# Fitting a nanobody to a phage-like protein, one side chain at a time

The target is a small phage-like protein from Gammaproteobacteria. Its binding site combines a helical face with neighboring loops rich in proline and hydrophobic residues.

Target sequence: MTTQSNPGRITTGANGQPVIAGPWPSYRQFRDLPERERWVLYGHAKACRAALEDQGFVMAEDYHAFVKRVTEELDV

The binder is a 120-residue nanobody, numbered sequentially along its chain rather than by an antibody scheme.

Starting sequence: QLQLVESGGGLVQPGGSLRLSCEASGFTVSTYSMGWYRQAPGKQRELVAYIFTFGLTLYADSVKGRFTISRDNAKNTVYLQMNSLRPEDTAIYYCAKGDSTSGRSRDFYWGKGTPVTVSS

A model of the two together, with the target as the first chain:
Amino acid sequence: MTTQSNPGRITTGANGQPVIAGPWPSYRQFRDLPERERWVLYGHAKACRAALEDQGFVMAEDYHAFVKRVTEELDV
Amino acid sequence: QLQLVESGGGLVQPGGSLRLSCEASGFTVSTYSMGWYRQAPGKQRELVAYIFTFGLTLYADSVKGRFTISRDNAKNTVYLQMNSLRPEDTAIYYCAKGDSTSGRSRDFYWGKGTPVTVSS
Repeated sequence: MTTQSNPGRITTGANGQPVIAGPWPSYRQFRDLPERERWVLYGHAKACRAALEDQGFVMAEDYHAFVKRVTEELDV
Repeated sequence: QLQLVESGGGLVQPGGSLRLSCEASGFTVSTYSMGWYRQAPGKQRELVAYIFTFGLTLYADSVKGRFTISRDNAKNTVYLQMNSLRPEDTAIYYCAKGDSTSGRSRDFYWGKGTPVTVSS
């Protein structure tokens, strides 16, 4: 029995297990942007991760590891 | 109300190209960040390409230099141009509407997906 009627949400796999979302891509290409823009991109990365979690995805990358990686990549 | 309809998937030989299309209705693609994700059987869902409202693009390392995301605002459509395809690119490709104002995260929408198979 499905409780989801929104066709734009795909959060449960074939066996009823949560869909795992892989690590967010590297932001290193943006390292040369002005600091203000790099902070905006960091905020965006966190917001996108939060949106996936809210949709019911299990995140493959630990939150602390994600934050450490993205802040190091963006130099923020 | 919101819809994302992907098309352009299919069977292609290694080294070939495909262009995926994602036609949006119920919102304007230029006012949101948009992305392409993929998932092969038994694998994690991964972001492939993402285009910010302000025009910057972001790619998974595995596709950089081979894939290009773009928008055609007149057609309210987002594209993924996939070149130099490899068997490991085989997956269902999903278009997704993002939202940079993340307090509305439940408005994050996915298309139904379009399958891509790269095989000789």

All structures and outcomes here are computed rather than measured, so real binding may differ. Each variant makes one change to the working design, meaning the best so far, and is compared with it.

## CDR2 and the target's hydrophobic residues

The first variant, p.Leu58Arg, alters the binder's second antigen-binding loop, CDR2, where Leu58 nestles against target Pro25, Tyr27 and Phe30. Predicted affinity falls sharply, and no reliable bound arrangement emerges. A long, charged side chain is probably hard to accommodate among these rings, so leucine stays.

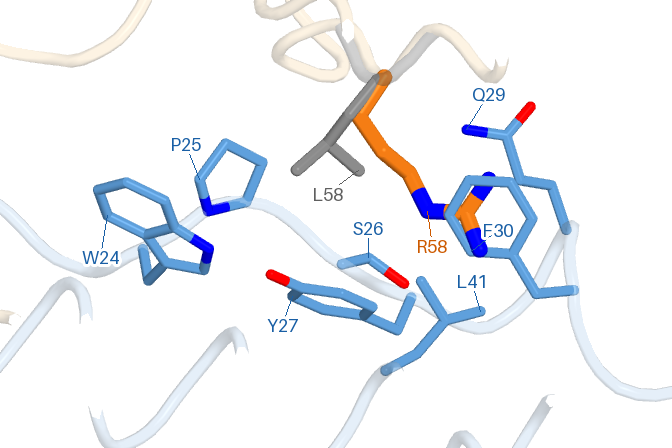
p.Leu58Arg overlaid on the earlier pose near target Pro25, Tyr27 and Phe30, with the old side chain gray, the new one orange and target residues blue. Only one of the repeated predictions is pictured each time, with dashes for its possible hydrogen bonds; a bond that most other predictions lack is treated as absent in the text.

With p.Leu58Trp, the same leucine and its three ring contacts give way to a large aromatic residue. This is predicted to be strongly deleterious, again leaving the binder's placement uncertain. Hydrophobic character alone seems insufficient: the patch probably also selects for leucine's size and shape.

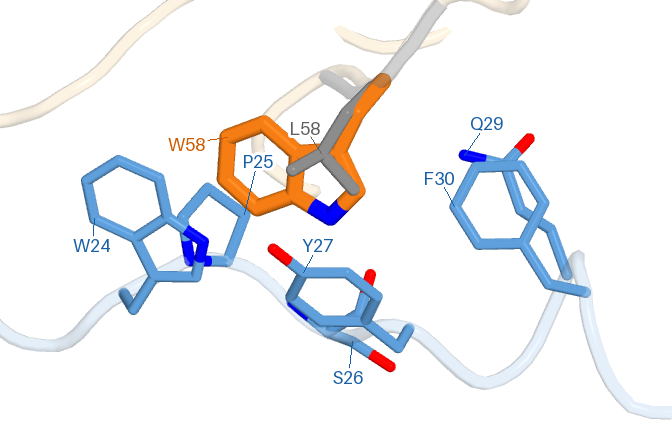
p.Leu58Trp overlaid on the earlier pose, with target Trp24, Pro25, Tyr27 and Phe30.

Nearby, p.Phe54His replaces a phenylalanine resting on target Leu41. Predicted affinity drops steeply, with no dependable complex to inspect. Histidine keeps a ring but is smaller and more polar, which likely makes it a poor partner for leucine. The starting sequence remains the working design.

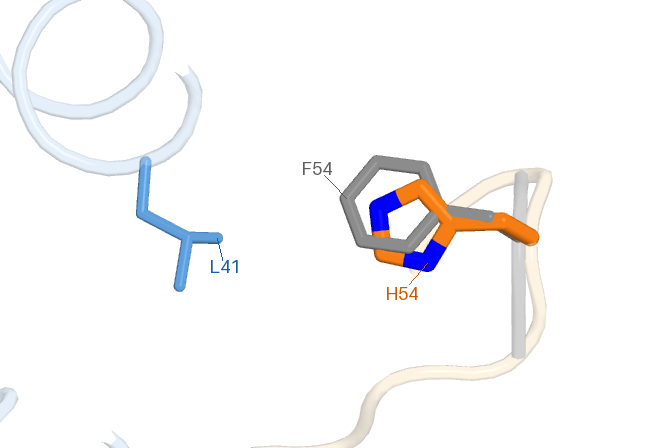
p.Phe54His overlaid on the earlier pose beside target Leu41.

## The loops along the target helix

In CDR3, p.Arg106Ala shortens an arginine that only grazes target Asp54. The change is predicted to be beneficial and enters the working design. Ala106 sits against target Cys48, while binder Phe108 gains contacts with target Trp24 and Cys48. Removing a bulky, charged group may let the loop settle closer to the helix.

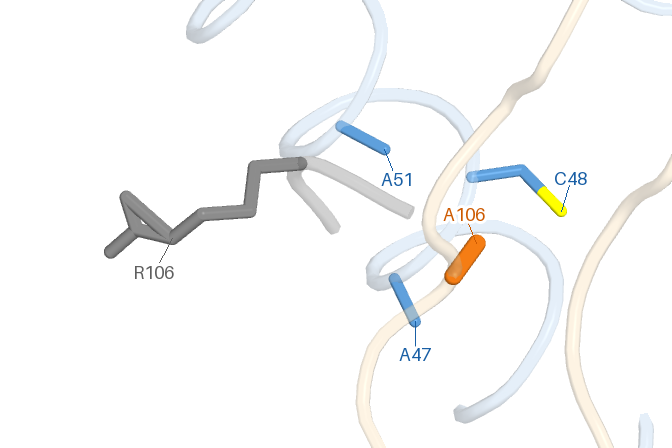
p.Arg106Ala, with the old binder overlaid on the new pose near target Ala47, Cys48 and Ala51.

Back in CDR2, p.Phe52Leu removes a ring that lies against target Leu41 and His44. A large fall in affinity is predicted, and the change is dropped. There is no trustworthy pose, but a plausible reason is that branched leucine cannot reproduce phenylalanine's broad, flat surface.

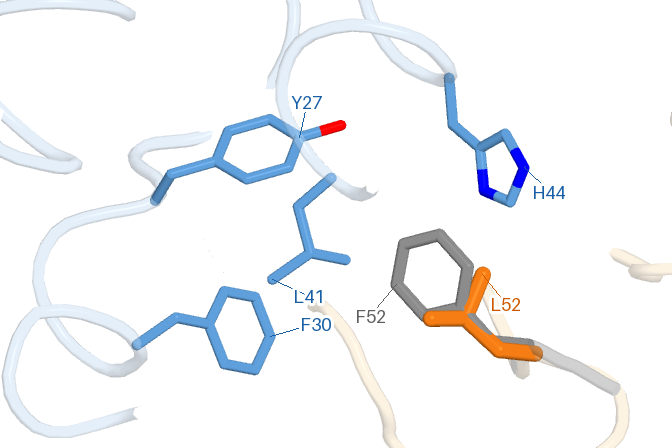
p.Phe52Leu overlaid on the earlier pose, with target Tyr27, Phe30, Leu41 and His44.

The change p.Ser100Arg affects a CDR3 serine with no consistent target contact. It is predicted to be highly deleterious, and the binder cannot be placed with confidence. The contacts do not explain this, though arginine might disturb the loop's shape. Serine stays.

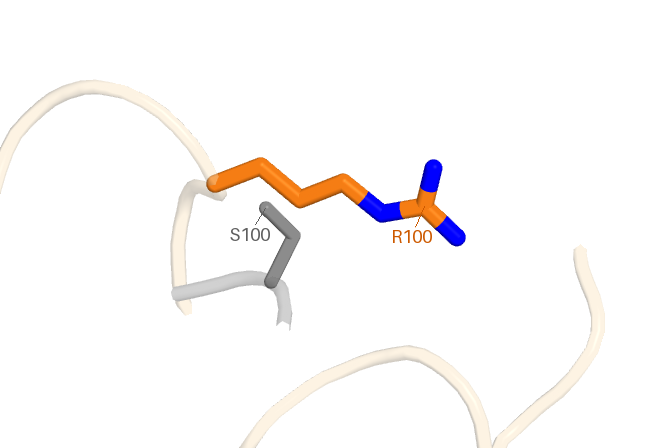
p.Ser100Arg overlaid on the earlier pose, with no target residue near enough to draw.

Further along CDR3, p.Gly103Tyr adds a ring where glycine has no lasting contact with the target. The predicted effect is neutral, so glycine is kept. Tyrosine does reach target Val40 and His44, but this extra packing either adds little or is perhaps offset by lost backbone freedom.

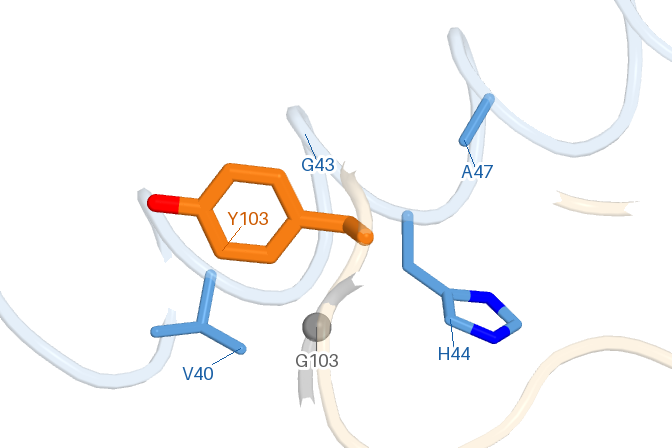
p.Gly103Tyr beside target Val40, Gly43, His44 and Ala47.

In p.Ser105Gly, a CDR3 serine that just brushes target Ala47 loses its side chain. Predicted affinity holds about level, and serine remains. Glycine makes no stable contact, and binder Ala106 and Phe108 lose their packing on target Cys48 and Trp24, respectively. Those two contacts therefore seem unlikely to explain Ala106's advantage by themselves.

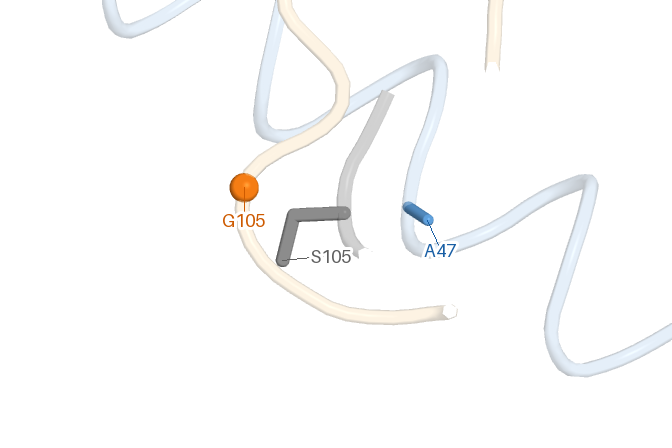
p.Ser105Gly next to target Ala47.

Next, p.Asp107Tyr replaces a CDR3 aspartate that forms a salt bridge with target Arg9. Predicted affinity rises, and Tyr107 joins Ala106 in the working design. The tyrosine only skims target Asn6, Ala51 and Gln55, while the salt bridge disappears and binder Phe108 loses contact with target Trp24. These contacts offer no clear explanation for the gain.

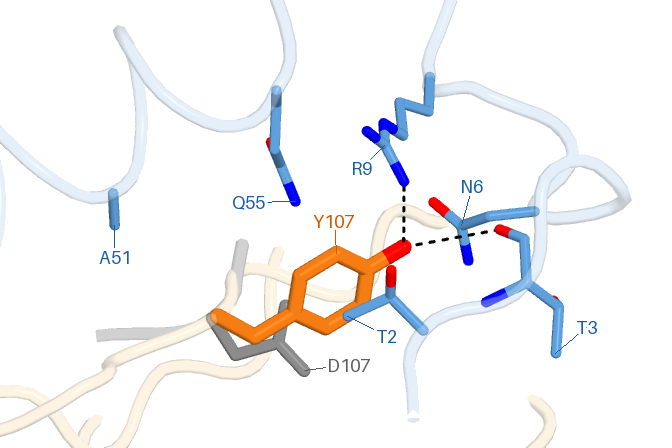
p.Asp107Tyr among target Asn6, Arg9, Ala51 and Gln55.

On this updated loop, p.Ser100Arg again replaces a serine without a regular target partner. The prediction is once more strongly deleterious, with no reliable pose, and the change is set aside. The repeat suggests that this position constrains side-chain size or charge even without a direct role at the interface.

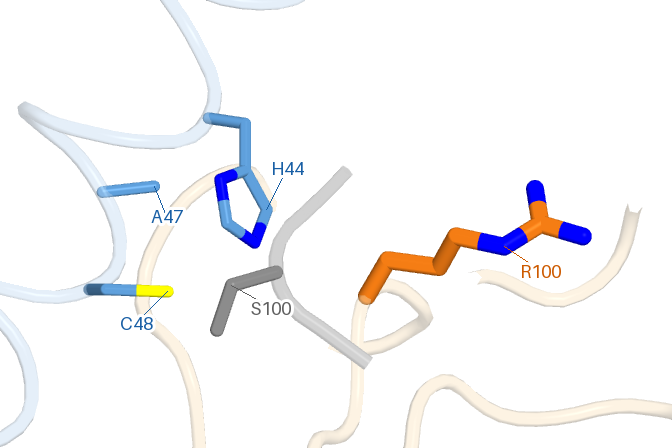
p.Ser100Arg overlaid on the earlier pose, with target His44, Ala47 and Cys48.

The change p.Ala106Arg puts arginine back where alanine now lightly touches target Ala47 and Ala51. Predicted affinity falls a long way and the bound arrangement becomes uncertain, so alanine stays. Crowding against the helix is a likely cause. The starting design does accommodate arginine, so the loss of neighboring Asp107 may make it harder to tolerate.

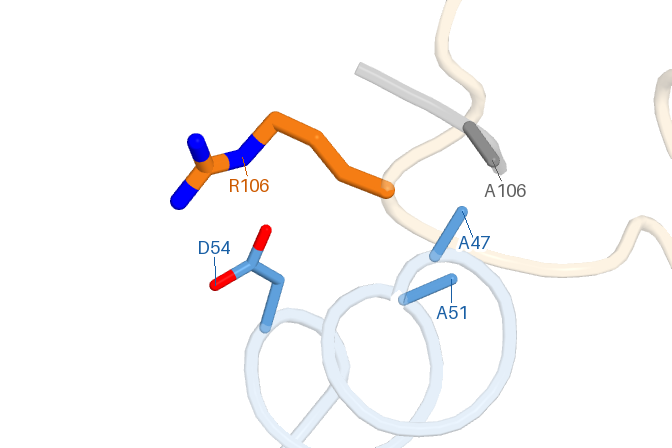
p.Ala106Arg overlaid on the earlier pose near target Ala47, Ala51 and Asp54.

## The base and flank of CDR3

At the start of CDR3, p.Gly98Phe replaces a glycine that makes no persistent target contact. This is predicted to be beneficial, and Phe98 is carried forward. Its ring covers target His44, Ala47 and Cys48, probably filling unused space against the helix.

The framework adjusts too. Binder Arg45 gains a hydrogen bond to the backbone of target Ile10, and binder Tyr94 packs against that residue, while binder Trp110 loses a hydrogen bond to target Gln55.

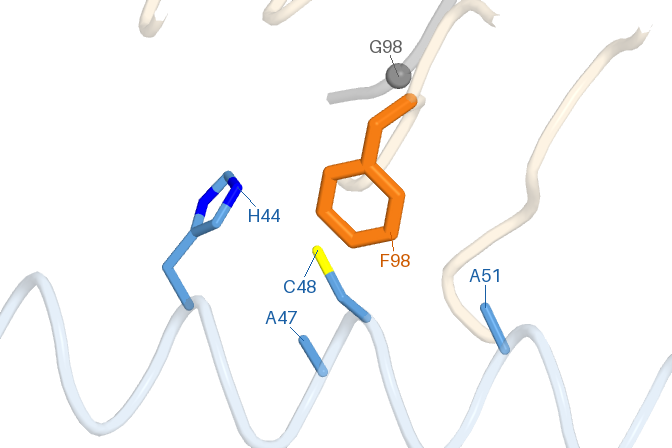
p.Gly98Phe with target His44, Ala47, Cys48 and Ala51.

With p.Tyr107Glu, an acid replaces the tyrosine, which now leans on target Gln55. Predicted affinity is essentially unchanged, and tyrosine is retained. Glutamate restores the salt bridge to target Arg9. Binder Tyr109 and Trp110 gain contacts with target Gly8, including a backbone hydrogen bond from Trp110, but the recently gained contacts with target Ile10 vanish. The two sets of interactions may roughly balance.

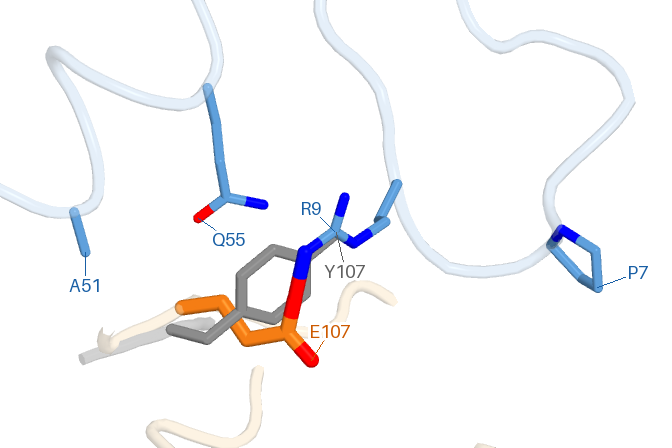
p.Tyr107Glu with target Pro7, Arg9, Ala51 and Gln55.

At the same position, p.Tyr107His exchanges the ring against target Gln55 for a smaller one. It is predicted to be neutral and is not adopted. Histidine keeps that packing and adds a hydrogen bond to the glutamine, while binder Arg45 and Phe108 pick up target Val19 and Trp24, respectively. This position apparently accepts several ways of engaging its polar surroundings.

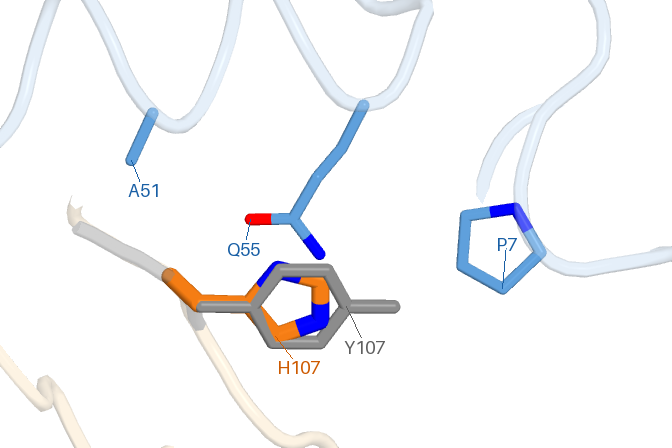
p.Tyr107His beside target Pro7, Ala51 and Gln55.

Midway along the loop, p.Gly103Arg introduces a charge where glycine still has no settled target contact. Predicted affinity hardly moves, and glycine stays. Arginine finds no steady partner either. Together with the tyrosine variant, this suggests an exposed position with room to spare.

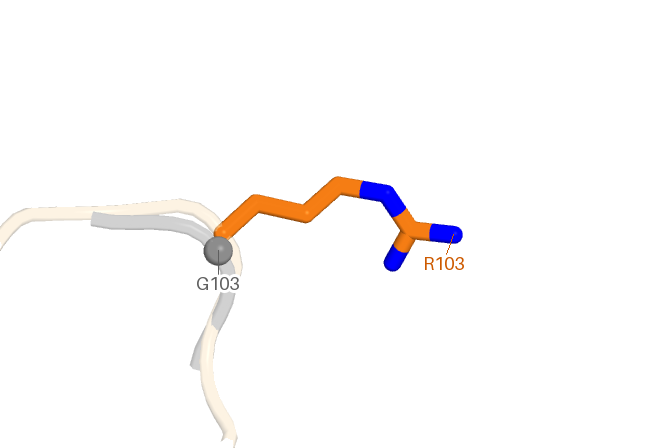
p.Gly103Arg, with no target residue close enough to show.

## The helical face from target His44 to Gln55

The change p.Phe52Leu returns, now alongside Phe98, with the original ring still contacting target Leu41 and His44. It is predicted to be strongly deleterious, so phenylalanine remains. Leucine keeps target His44 but loses Leu41, and binder Thr57 loses its backbone hydrogen bond to target Gln29. Binder Ser33 gains a hydrogen bond to target His44, and binder Tyr50 reaches target Cys48. These apparently cannot replace a ring that spans a turn of the helix.

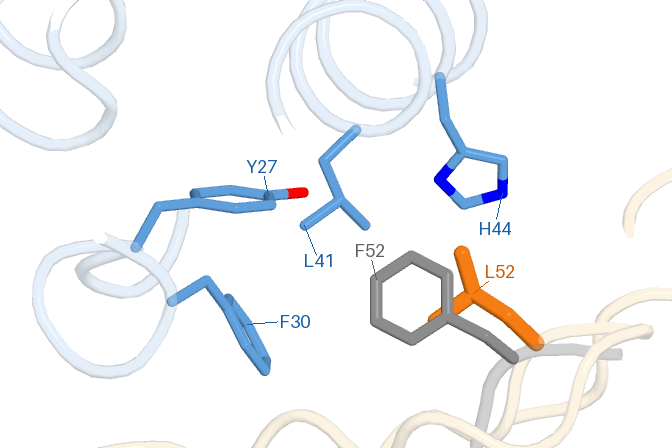
p.Phe52Leu among target Tyr27, Phe30, Leu41 and His44.

In CDR3, p.Phe108Gln replaces a residue that packs against target Cys48, Ala51 and Leu52 and hydrogen-bonds through its backbone to target Gln55. The predicted result is neutral, leaving Phe108 in place. Glutamine preserves the Leu52 contact and the backbone bond, which may suffice with binder Phe98 also covering target Cys48.

Elsewhere, binder Ser33 gains a hydrogen bond to target His44, and binder Arg45 loses its bond to target Ile10. Binder Gln44 shifts from target Ile20 and Gly22 to Val19 and Ala21.

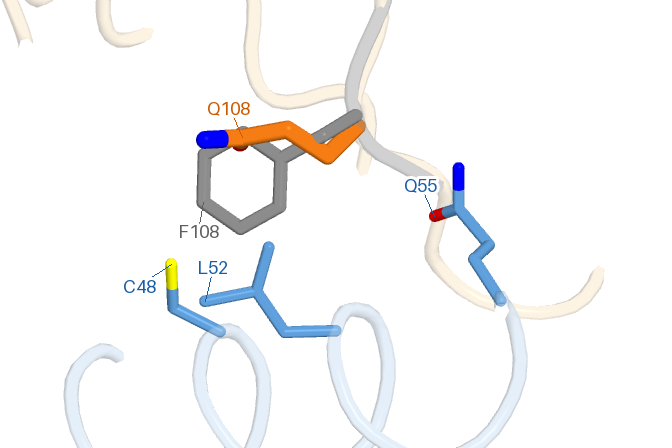
p.Phe108Gln, with the old binder overlaid on the new pose near target Cys48, Leu52 and Gln55.

In CDR1, p.Ser33Ile enlarges a serine that makes only glancing contact with target His44. Predicted affinity falls substantially, and serine is kept. Isoleucine packs against the histidine, and binder Tyr37 reaches target Ile20. Binder Gln44 and Arg45 shift as in the neutral p.Phe108Gln variant, so those shifts are an unlikely explanation. More plausibly, a branched, nonpolar group crowds the histidine and removes a potential hydrogen-bond partner.

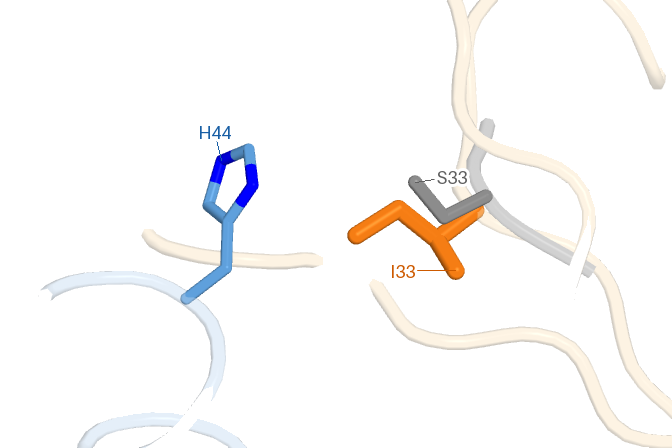
p.Ser33Ile next to target His44.

The change p.Ala106Ser adds a hydroxyl to the CDR3 alanine that grazes target Ala47 and Ala51. It is predicted to be neutral, and the working design keeps alanine. Serine rests against target Ala47, consistent with a position where small size matters more than hydrophobicity.

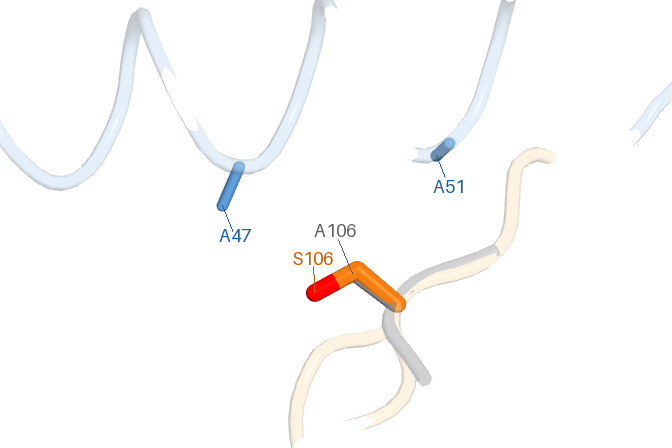
p.Ala106Ser beside target Ala47 and Ala51.

## The whole interface

The best design overall carries p.Gly98Phe/p.Arg106Ala/p.Asp107Tyr. Its predicted affinity is far above that of the start, and its interface is modelled with confidence.

Final sequence: QLQLVESGGGLVQPGGSLRLSCEASGFTVSTYSMGWYRQAPGKQRELVAYIFTFGLTLYADSVKGRFTISRDNAKNTVYLQMNSLRPEDTAIYYCAKFDSTSGRSAYFYWGKGTPVTVSS

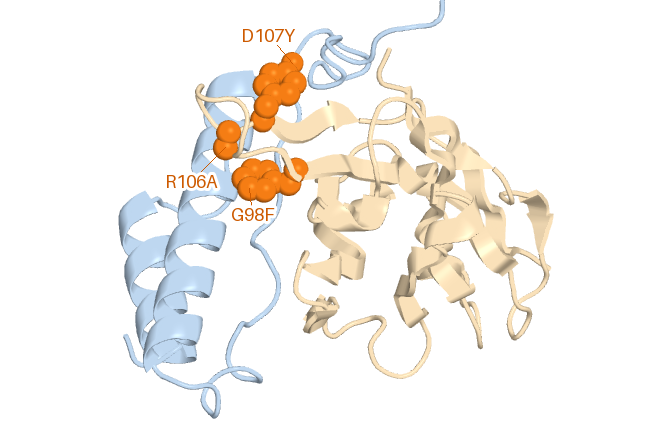
The final complex, with the target pale blue, the binder pale orange and side chains that differ from the start as orange spheres.

For this target, the predictions favor closely fitted hydrophobic side chains in CDR2: Phe52 across target Leu41 and His44, Phe54 on target Leu41, and Leu58 among target Trp24, Pro25, Tyr27 and Phe30. In CDR3, they favor an aromatic ring at 98 against the helix and a small residue at 106. Binder position 107 does comparably with tyrosine, histidine or glutamate, and positions 103, 105 and 108 tolerate the replacements tried.

Other modelled contacts come from residues that no variant alters, so their preferences remain untested. Binder Arg45 pairs its backbone with target Ile20 and Gly22, binder Leu47 and Tyr50 meet target Trp24, and binder Trp110 lies against target Ile10, Leu52 and Phe57.

On the binder, the predictions argue against arginine at 58, 100 or 106, tryptophan at 58, leucine at 52, histidine at 54 and isoleucine at 33. They favor preserving the CDR2 fit and adding bulk only where the helical face appears to leave a gap.